# Mutating an antibody Fv against a Bacillus DUF1659 protein

The target was a DUF1659 domain-containing protein, or possibly one domain of it, from an unclassified Bacillus. Its site spanned strands, a helix and adjoining loops. All structures and binding effects here were computed, and none were measured.

Target: MMAMEVFKQSSMKLKFETGVDELGRPVYKSKTYAYVKNEATVDQVKQAADALGSLSTLPLGAIERSENFEII

Starting Fv: VH: EVKLEESGGGLVQPGGSMKLSCAASGFTFSDYDMDWVRQSPEKGLEWVAEIWEKSYNYATNYAESVKGRFTISRDDSRSVVYLQMNNLKPEDTGIYYCTGEELQYWGQGTTLTVSS VL: DIVLTQSPASLAVSLGQRATISCRASESFLGVILNQPNWFQQKAGQPPKFLIYATDNLASGVPARFSGSGSGTDFSLIIHPVEEDDTAVYFCQQELAFIYTFGGGTKLEIK

Computed backbone of the complex, before any changes:
Amino acid sequence: MMAMEVFKQSSMKLKFETGVDELGRPVYKSKTYAYVKNEATVDQVKQAADALGSLSTLPLGAIERSENFEII
Amino acid sequence: EVKLEESGGGLVQPGGSMKLSCAASGFTFSDYDMDWVRQSPEKGLEWVAEIWEKSYNYATNYAESVKGRFTISRDDSRSVVYLQMNNLKPEDTGIYYCTGEELQYWGQGTTLTVSS
Amino acid sequence: DIVLTQSPASLAVSLGQRATISCRASESFLGVILNQPNWFQQKAGQPPKFLIYATDNLASGVPARFSGSGSGTDFSLIIHPVEEDDTAVYFCQQELAFIYTFGGGTKLEIK
């Protein structure tokens, strides 16, 4: 029996700029949306993240995606 | 035991100002974001403002209905969060709750009445 | 942009029966981000109490007769069996990009 990758969970992290540190580097606060659909494309994720980011008064600095799979 | 105790509510005329305080105890106050939520019969529960904890440089967020009029602040050494409310309107009338840990802990509320 | 619409505005349920309270989100997140609303209980003269998080997870100390369900834009709070202590107003709530939105509330009475 061959090993298989079984999708478990996808999340996206929106990193909002909150200010700068002592060295002038950006400081972020992140909001993670833990339930991104299995079949969502990167374009769909980008579009959703931009829409969600537009609800905040803080500038959206980065969008990250994580996926978890079970190996069976 | 987590306790949040609001104070400073009362009667005020339209255009007036009021400052609310919330004393916190029973948790490490400096580790948590703090929020104000208000409640009225007309609008139900309405989130008002949030102030983030120290590691996020005390960043603030406001509901659109209060931006430019309300200011949230905190004093971690005294474990107190404040809400300064200026240019008050009748629609600001309600019970104001101090909340913490993503709305998991709530105080008993303090009542603000904005009326002629 | 996000409106949470609860229905009914009020309901009366016999002791021991099932109460179902609905919450509908006004927007789809382009079919990508699943809504995961929370639920709060508010008894007369008290502040809201955290009841359910992320659709169906019971907060600490909440009895198993409370449950949540739903997906997409349609969600439910279910109380079964209903007890007299459940007389309260129930709110759904969602956080999105650090903005918190509440439903209009549903008053539950035990008849």

Numbering is sequential along each chain. Antibody residues carry VH or VL, and all others belong to the target. Each step mutated the parent, the best design so far.

## Step 1

VL p.Phe29Lys/p.Gly31Leu/p.Ile33Lys/p.Phe98Arg replaced, respectively, a Leu52 contact, a backbone hydrogen bond to Lys37, packing against Met12, Tyr33 and Val36, and packing against Phe16, Lys29 and Lys31.

The predicted binding verdict was unfavorable. No reliable pose emerged, perhaps because positive charges suited these greasy, lysine-flanked surfaces poorly.

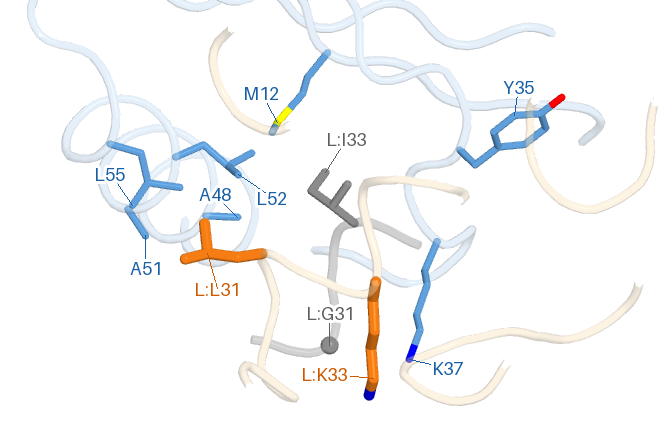
VL p.Ile33Lys/p.Gly31Leu is overlaid on the parent's pose near Met12, Tyr35 and Lys37, with old side chains gray, new ones orange and target residues blue. These views use one predicted model apiece and draw its polar contacts as dashes; only those that persist from model to model count as bonds in the text.

## Step 2

VH p.Trp52Phe/p.Ala59Ile altered CDR-H2, where the tryptophan touched Thr18, Lys29 and Leu58, and the alanine touched Thr18.

This variant was predicted to perform far better and became the parent. VH Phe52 kept those partners, VH Ile59 added Leu58, and VH Asn57 hydrogen-bonded to Thr18's backbone. A smaller ring beside a larger aliphatic group plausibly fitted more snugly.

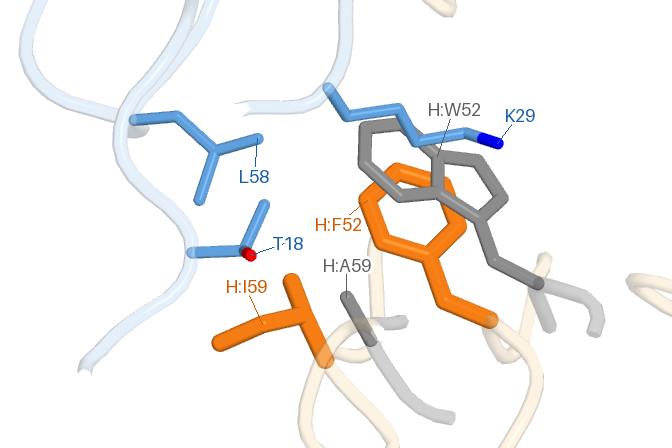
VH p.Trp52Phe/p.Ala59Ile is shown with Thr18, Lys29 and Leu58.

## Step 3

VH p.Tyr56Ser removed a ring lying against Thr18, Val27, Tyr28 and Lys29. Alongside it, VL p.Glu95Leu/p.Leu96Glu/p.Phe98Arg replaced a salt bridge to Lys31, packing on Tyr33 and Leu52, and a ring contacting Phe16, both lysines and Leu58.

The modelled interaction was greatly weakened. The pose shifted, VL Leu95 met Tyr33, and the other new residues made little contact. VH Asp33 also lost its Lys29 salt bridge, suggesting that charge pairing and packing both suffered.

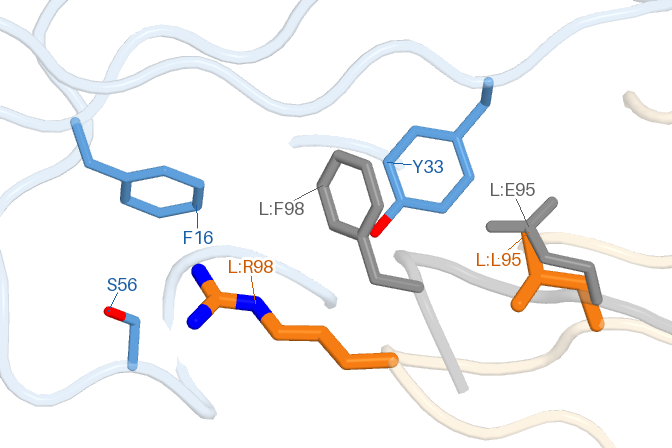
VL p.Phe98Arg/p.Glu95Leu is shown near Phe16, Tyr33 and Ser56, with the parent overlaid on the new pose.

## Step 4

VH p.Phe52Tyr/p.Asn57Leu changed the ring beside Lys29 and Leu58 and an amide bonded to the Thr18 and Val20 backbones. VL p.Leu30Pro/p.Glu95Asp changed a contact with Gln47 and Ala48 and the Lys31 salt bridge.

Against the parent, predicted binding was much weaker. VH Tyr52 kept its partners, VL Asp95 kept the bridge, and VH Leu57 reached Gly19, Val20 and Val27. VL Pro30 merely grazed Gln44, so lost helix packing and hydrogen bonds may have contributed.

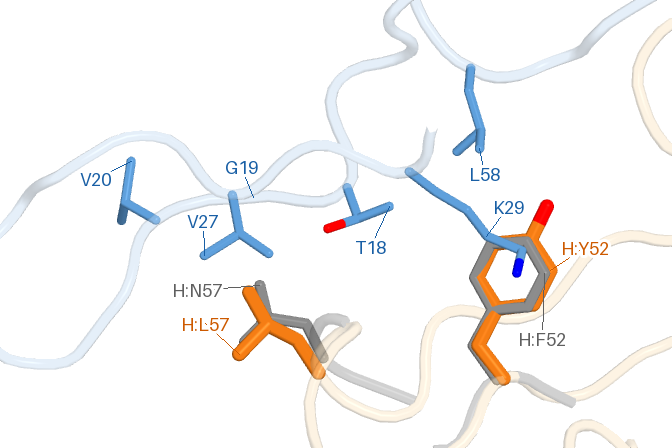
VH p.Asn57Leu/p.Phe52Tyr is shown with Thr18, Val20, Val27 and Lys29.

## Step 5

VH p.Phe52Trp restored the original ring against Thr18, Lys29 and Leu58, while VL p.Glu95Asp shortened the acid paired with Lys31.

The pair was strongly unfavorable for predicted binding. The ring's contacts and the salt bridge survived, but VH Tyr56 and VH Asn57 stopped packing on Thr18. The bulkier ring may have displaced its neighbors, though its effect was not isolated.

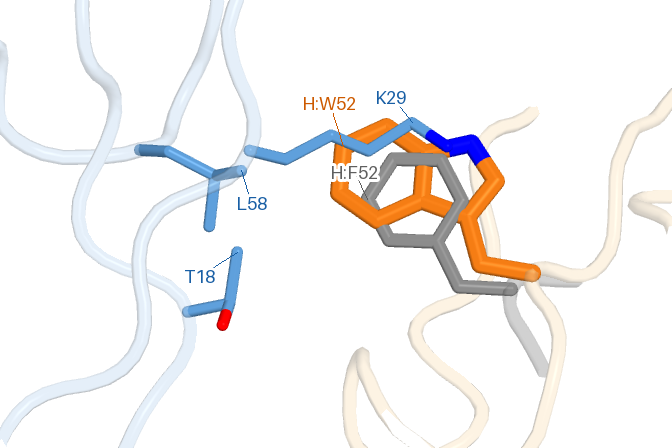
VH p.Phe52Trp is shown with Thr18, Lys29 and Leu58.

## Step 6

VH p.Asn57Phe replaced the amide bonded to Thr18 and Val20. VL p.Leu34Met changed a residue that packed on Tyr35 and shared a backbone hydrogen bond with it.

The computed verdict was favorable, making this the parent. VH Phe57 covered Thr18, Gly19 and Val27, while VL Met34 retained only the packing. A flat ring over the strands probably outweighed the lost hydrogen bonds.

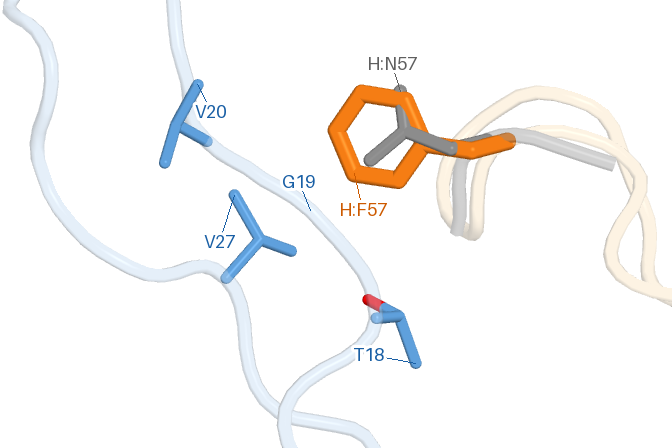
VH p.Asn57Phe is shown with Thr18, Gly19, Val20 and Val27.

## Step 7

VH p.Phe57Thr removed that ring from Thr18, Gly19 and Val27, and VL p.Gln36Val replaced a Tyr35 contact.

The variant performed worse than the parent in the prediction. VH Thr57 hydrogen-bonded to Thr18's backbone, and VL Val36 found no lasting partner. Both were probably too short to preserve the packing.

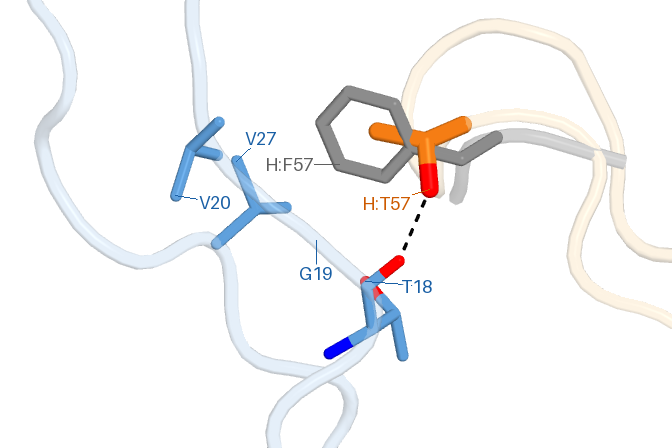
VH p.Phe57Thr is shown with Thr18, Gly19, Val20 and Val27.

## Step 8

VH p.Phe52Met/p.Ile59Val changed residues touching Leu58 and, respectively, Lys29 and Thr18. VL p.Phe29Tyr/p.Ile33Thr changed contacts with Ala51, Leu52 and Leu55, and with Met12, Tyr33 and Val36.

The predicted interaction was roughly preserved, and the parent stayed. VH Met52 lost Leu58, VH Val59 kept both partners, and VL Tyr29 retained only Leu55. VL Thr33 held Val36 and hydrogen-bonded to Ala34's backbone, perhaps offsetting the thinner packing.

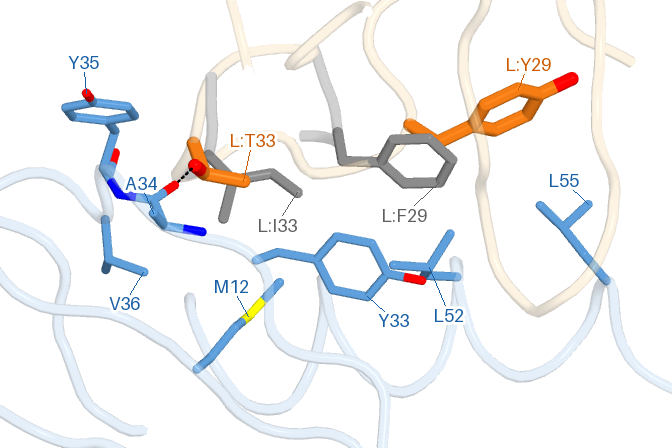
VL p.Ile33Thr/p.Phe29Tyr is shown with Met12, Ala34, Val36 and Leu55.

## Step 9

The next set was VL p.Ile33Val/p.Asn35Ile/p.Gln36Leu/p.Glu95Asp. The isoleucine touched Met12, Tyr33 and Val36, the asparagine had no stable partner, the glutamine touched Tyr35, and the glutamate paired with Lys31.

Modelled binding was stronger, and this became the parent. VL Ile35 reached Tyr33 and Leu52, VL Val33 gave up Tyr33, and VL Leu36 kept Tyr35. VL Asp95 held its bridge and added a backbone hydrogen bond to Tyr33, while VL Met34 regained its bond to Tyr35. New hydrophobic packing plausibly helped, although no mutation could be credited alone.

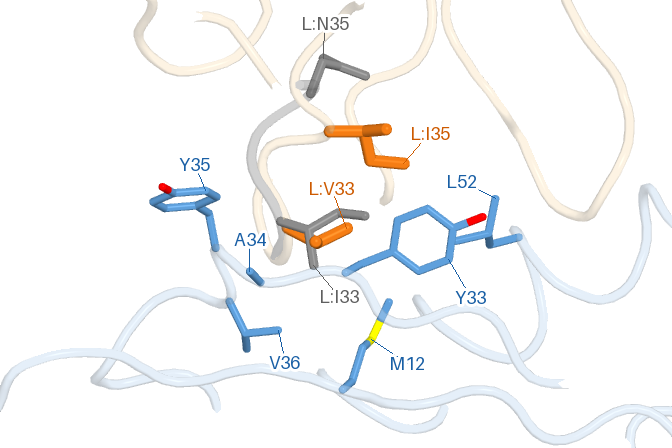
VL p.Ile33Val/p.Asn35Ile is shown with Met12, Tyr33, Val36 and Leu52.

## Step 10

VL p.Val32Gly/p.Val33Ile/p.Ala97Ser/p.Phe98Asp altered, in order, packing on Gln44, Val45 and Ala48; on Met12 and Val36; on Phe16 and Leu52; and on Phe16, Lys29, Lys31 and Leu58.

The set was predicted to be unfavorable for binding. VL Gly32 kept only its backbone bond to Lys37, while VL Ile33 added Ala48. VL Ser97 and VL Asp98 gained hydrogen bonds but abandoned Phe16, apparently a poor exchange for nonpolar contact.

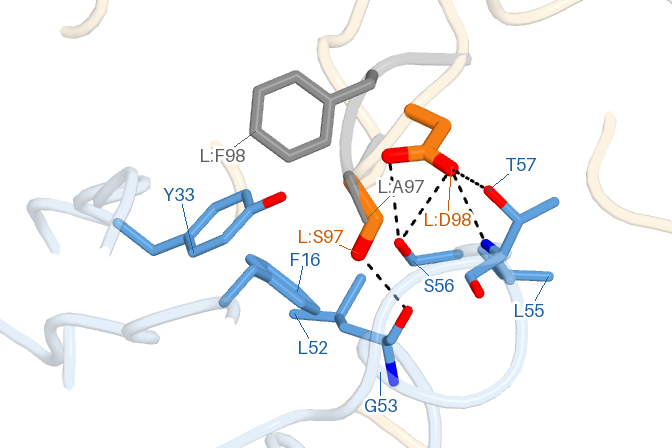
VL p.Ala97Ser/p.Phe98Asp is shown with Phe16, Leu52, Ser56 and Thr57.

## Step 11

VH p.Asp33Tyr replaced the acid paired with Lys29, and VL p.Tyr100Lys replaced a ring that only brushed Lys31.

The predicted verdict was strongly unfavorable, with no dependable pose. Removing an acid and adding a base near the target's lysines may have spoiled the charge match.

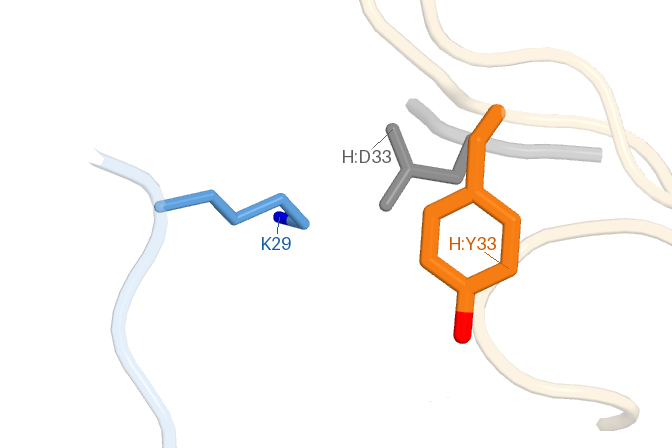
VH p.Asp33Tyr is shown with Lys29.

## Step 12

VH p.Phe52Glu/p.Phe57Leu replaced two rings, one against Lys29 and Leu58, the other over Thr18, Gly19 and Val27.

The variant was computed to perform worse than the parent. VH Glu52 and VH Glu50 formed salt bridges with Lys29, but VH Glu102 lost its bridge to Lys31. VH Glu52 also left Leu58, and VH Leu57 traded Thr18 for Val20. Extra charge seemingly could not repay these losses.

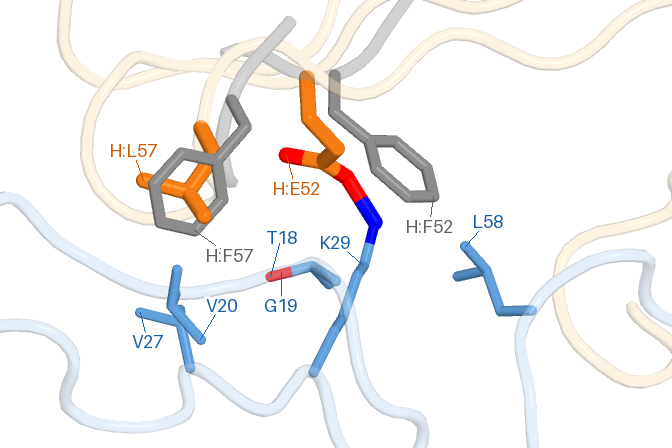
VH p.Phe57Leu/p.Phe52Glu is shown with Thr18, Val20, Lys29 and Leu58.

## Step 13

VL p.Met34Lys/p.Ile99Val changed the residue packed against and backbone-bonded to Tyr35, plus one that grazed Leu55.

The predicted interaction was sharply weakened. VL Lys34 still touched Tyr35 but lost the bond, and VL Val99 remained marginal. VL Val33 left Met12 and Val36, and VL Ile35 left Tyr33, suggesting that CDR-L1 had been unsettled.

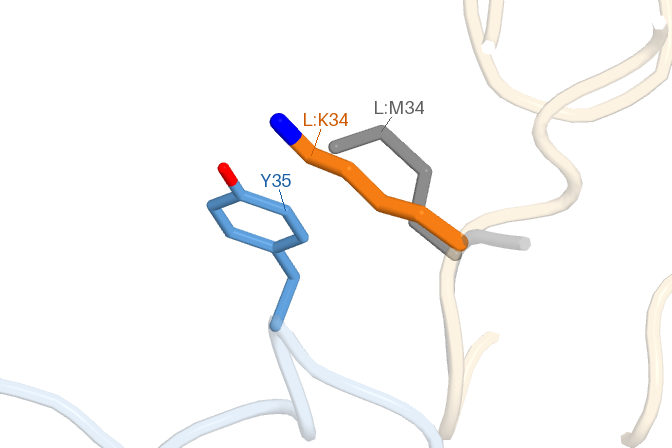
VL p.Met34Lys is shown with Tyr35.

## Step 14

VL p.Phe29Leu/p.Gly31Arg/p.Val32Ala/p.Leu96Val altered, in order, packing on Ala51 and Leu52, a faint Lys37 contact, packing on Gln44, Val45 and Ala48, and packing on Leu52 and Leu55.

Relative to the parent, expected binding was weaker. VL Arg31 gained a backbone hydrogen bond to Lys37, but VL Leu29 and VL Val96 lost Leu52, and VL Ala32 lost Val45 and Ala48. The smaller side chains probably left the helix poorly covered.

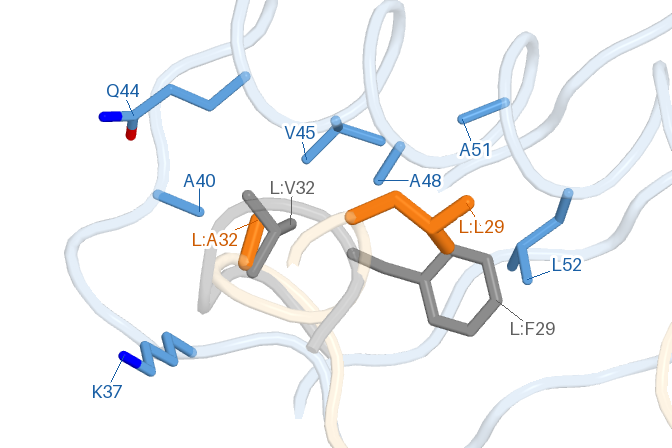
VL p.Val32Ala/p.Phe29Leu is shown with Gln44, Val45, Ala48, Ala51 and Leu52.

## Step 15

VH p.Phe57Lys replaced the ring over Thr18, Gly19 and Val27, while VL p.Phe29Leu replaced the one against Ala51 and Leu52.

The combination was unfavorable for modelled binding. VH Lys57 kept only Thr18 and VL Leu29 only Leu52, so reduced coverage was a likely cause.

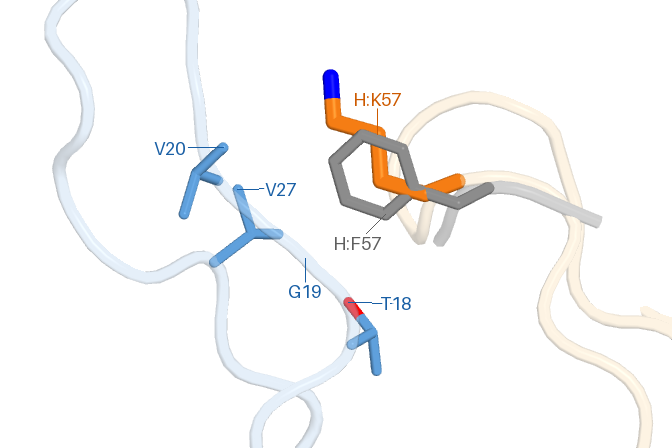
VH p.Phe57Lys is shown with Thr18, Gly19, Val20 and Val27.

## What the predictions favored

The best design came from step 9 and carried VH p.Trp52Phe/p.Asn57Phe/p.Ala59Ile and VL p.Ile33Val/p.Leu34Met/p.Asn35Ile/p.Gln36Leu/p.Glu95Asp. It was predicted to bind far better than the start, with a confidently modelled interface.

Final Fv: VH: EVKLEESGGGLVQPGGSMKLSCAASGFTFSDYDMDWVRQSPEKGLEWVAEIFEKSYFYITNYAESVKGRFTISRDDSRSVVYLQMNNLKPEDTGIYYCTGEELQYWGQGTTLTVSS VL: DIVLTQSPASLAVSLGQRATISCRASESFLGVVMILPNWFQQKAGQPPKFLIYATDNLASGVPARFSGSGSGTDFSLIIHPVEEDDTAVYFCQQDLAFIYTFGGGTKLEIK

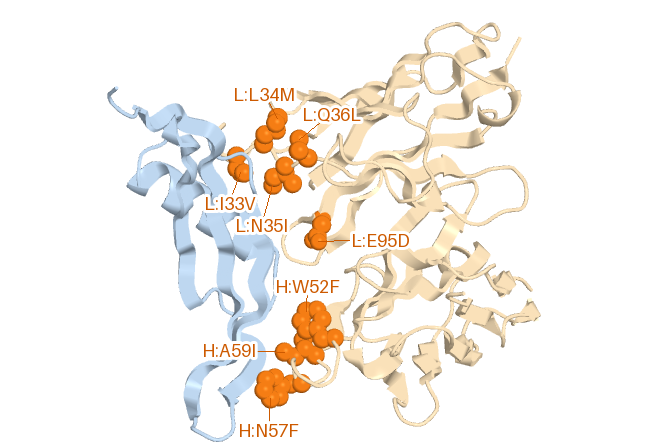
The final complex shows the target in pale blue, the Fv in pale orange and side chains differing from the start as orange spheres.

The predictions favored rings at VH 52, 56 and 57, with an aliphatic residue at VH 59, together covering Thr18, Gly19, Val27, Lys29 and Leu58. Acids at VH 33, VH 102 and VL 95 matched Lys29 and Lys31. Hydrophobic residues at VL 29, 32, 35 and 96 covered the helix, VL 33 met Met12 and Val36, and VL Phe98 lay against Phe16. Backbone hydrogen bonds from VL 32 and VL 34 held Lys37 and Tyr35.

Because mutations always came in groups, these preferences remained inferences. They argued against adding positive charge, placing rings larger than phenylalanine at VH 52, shrinking several helix contacts at once, or giving up Phe16 packing for polar bonds.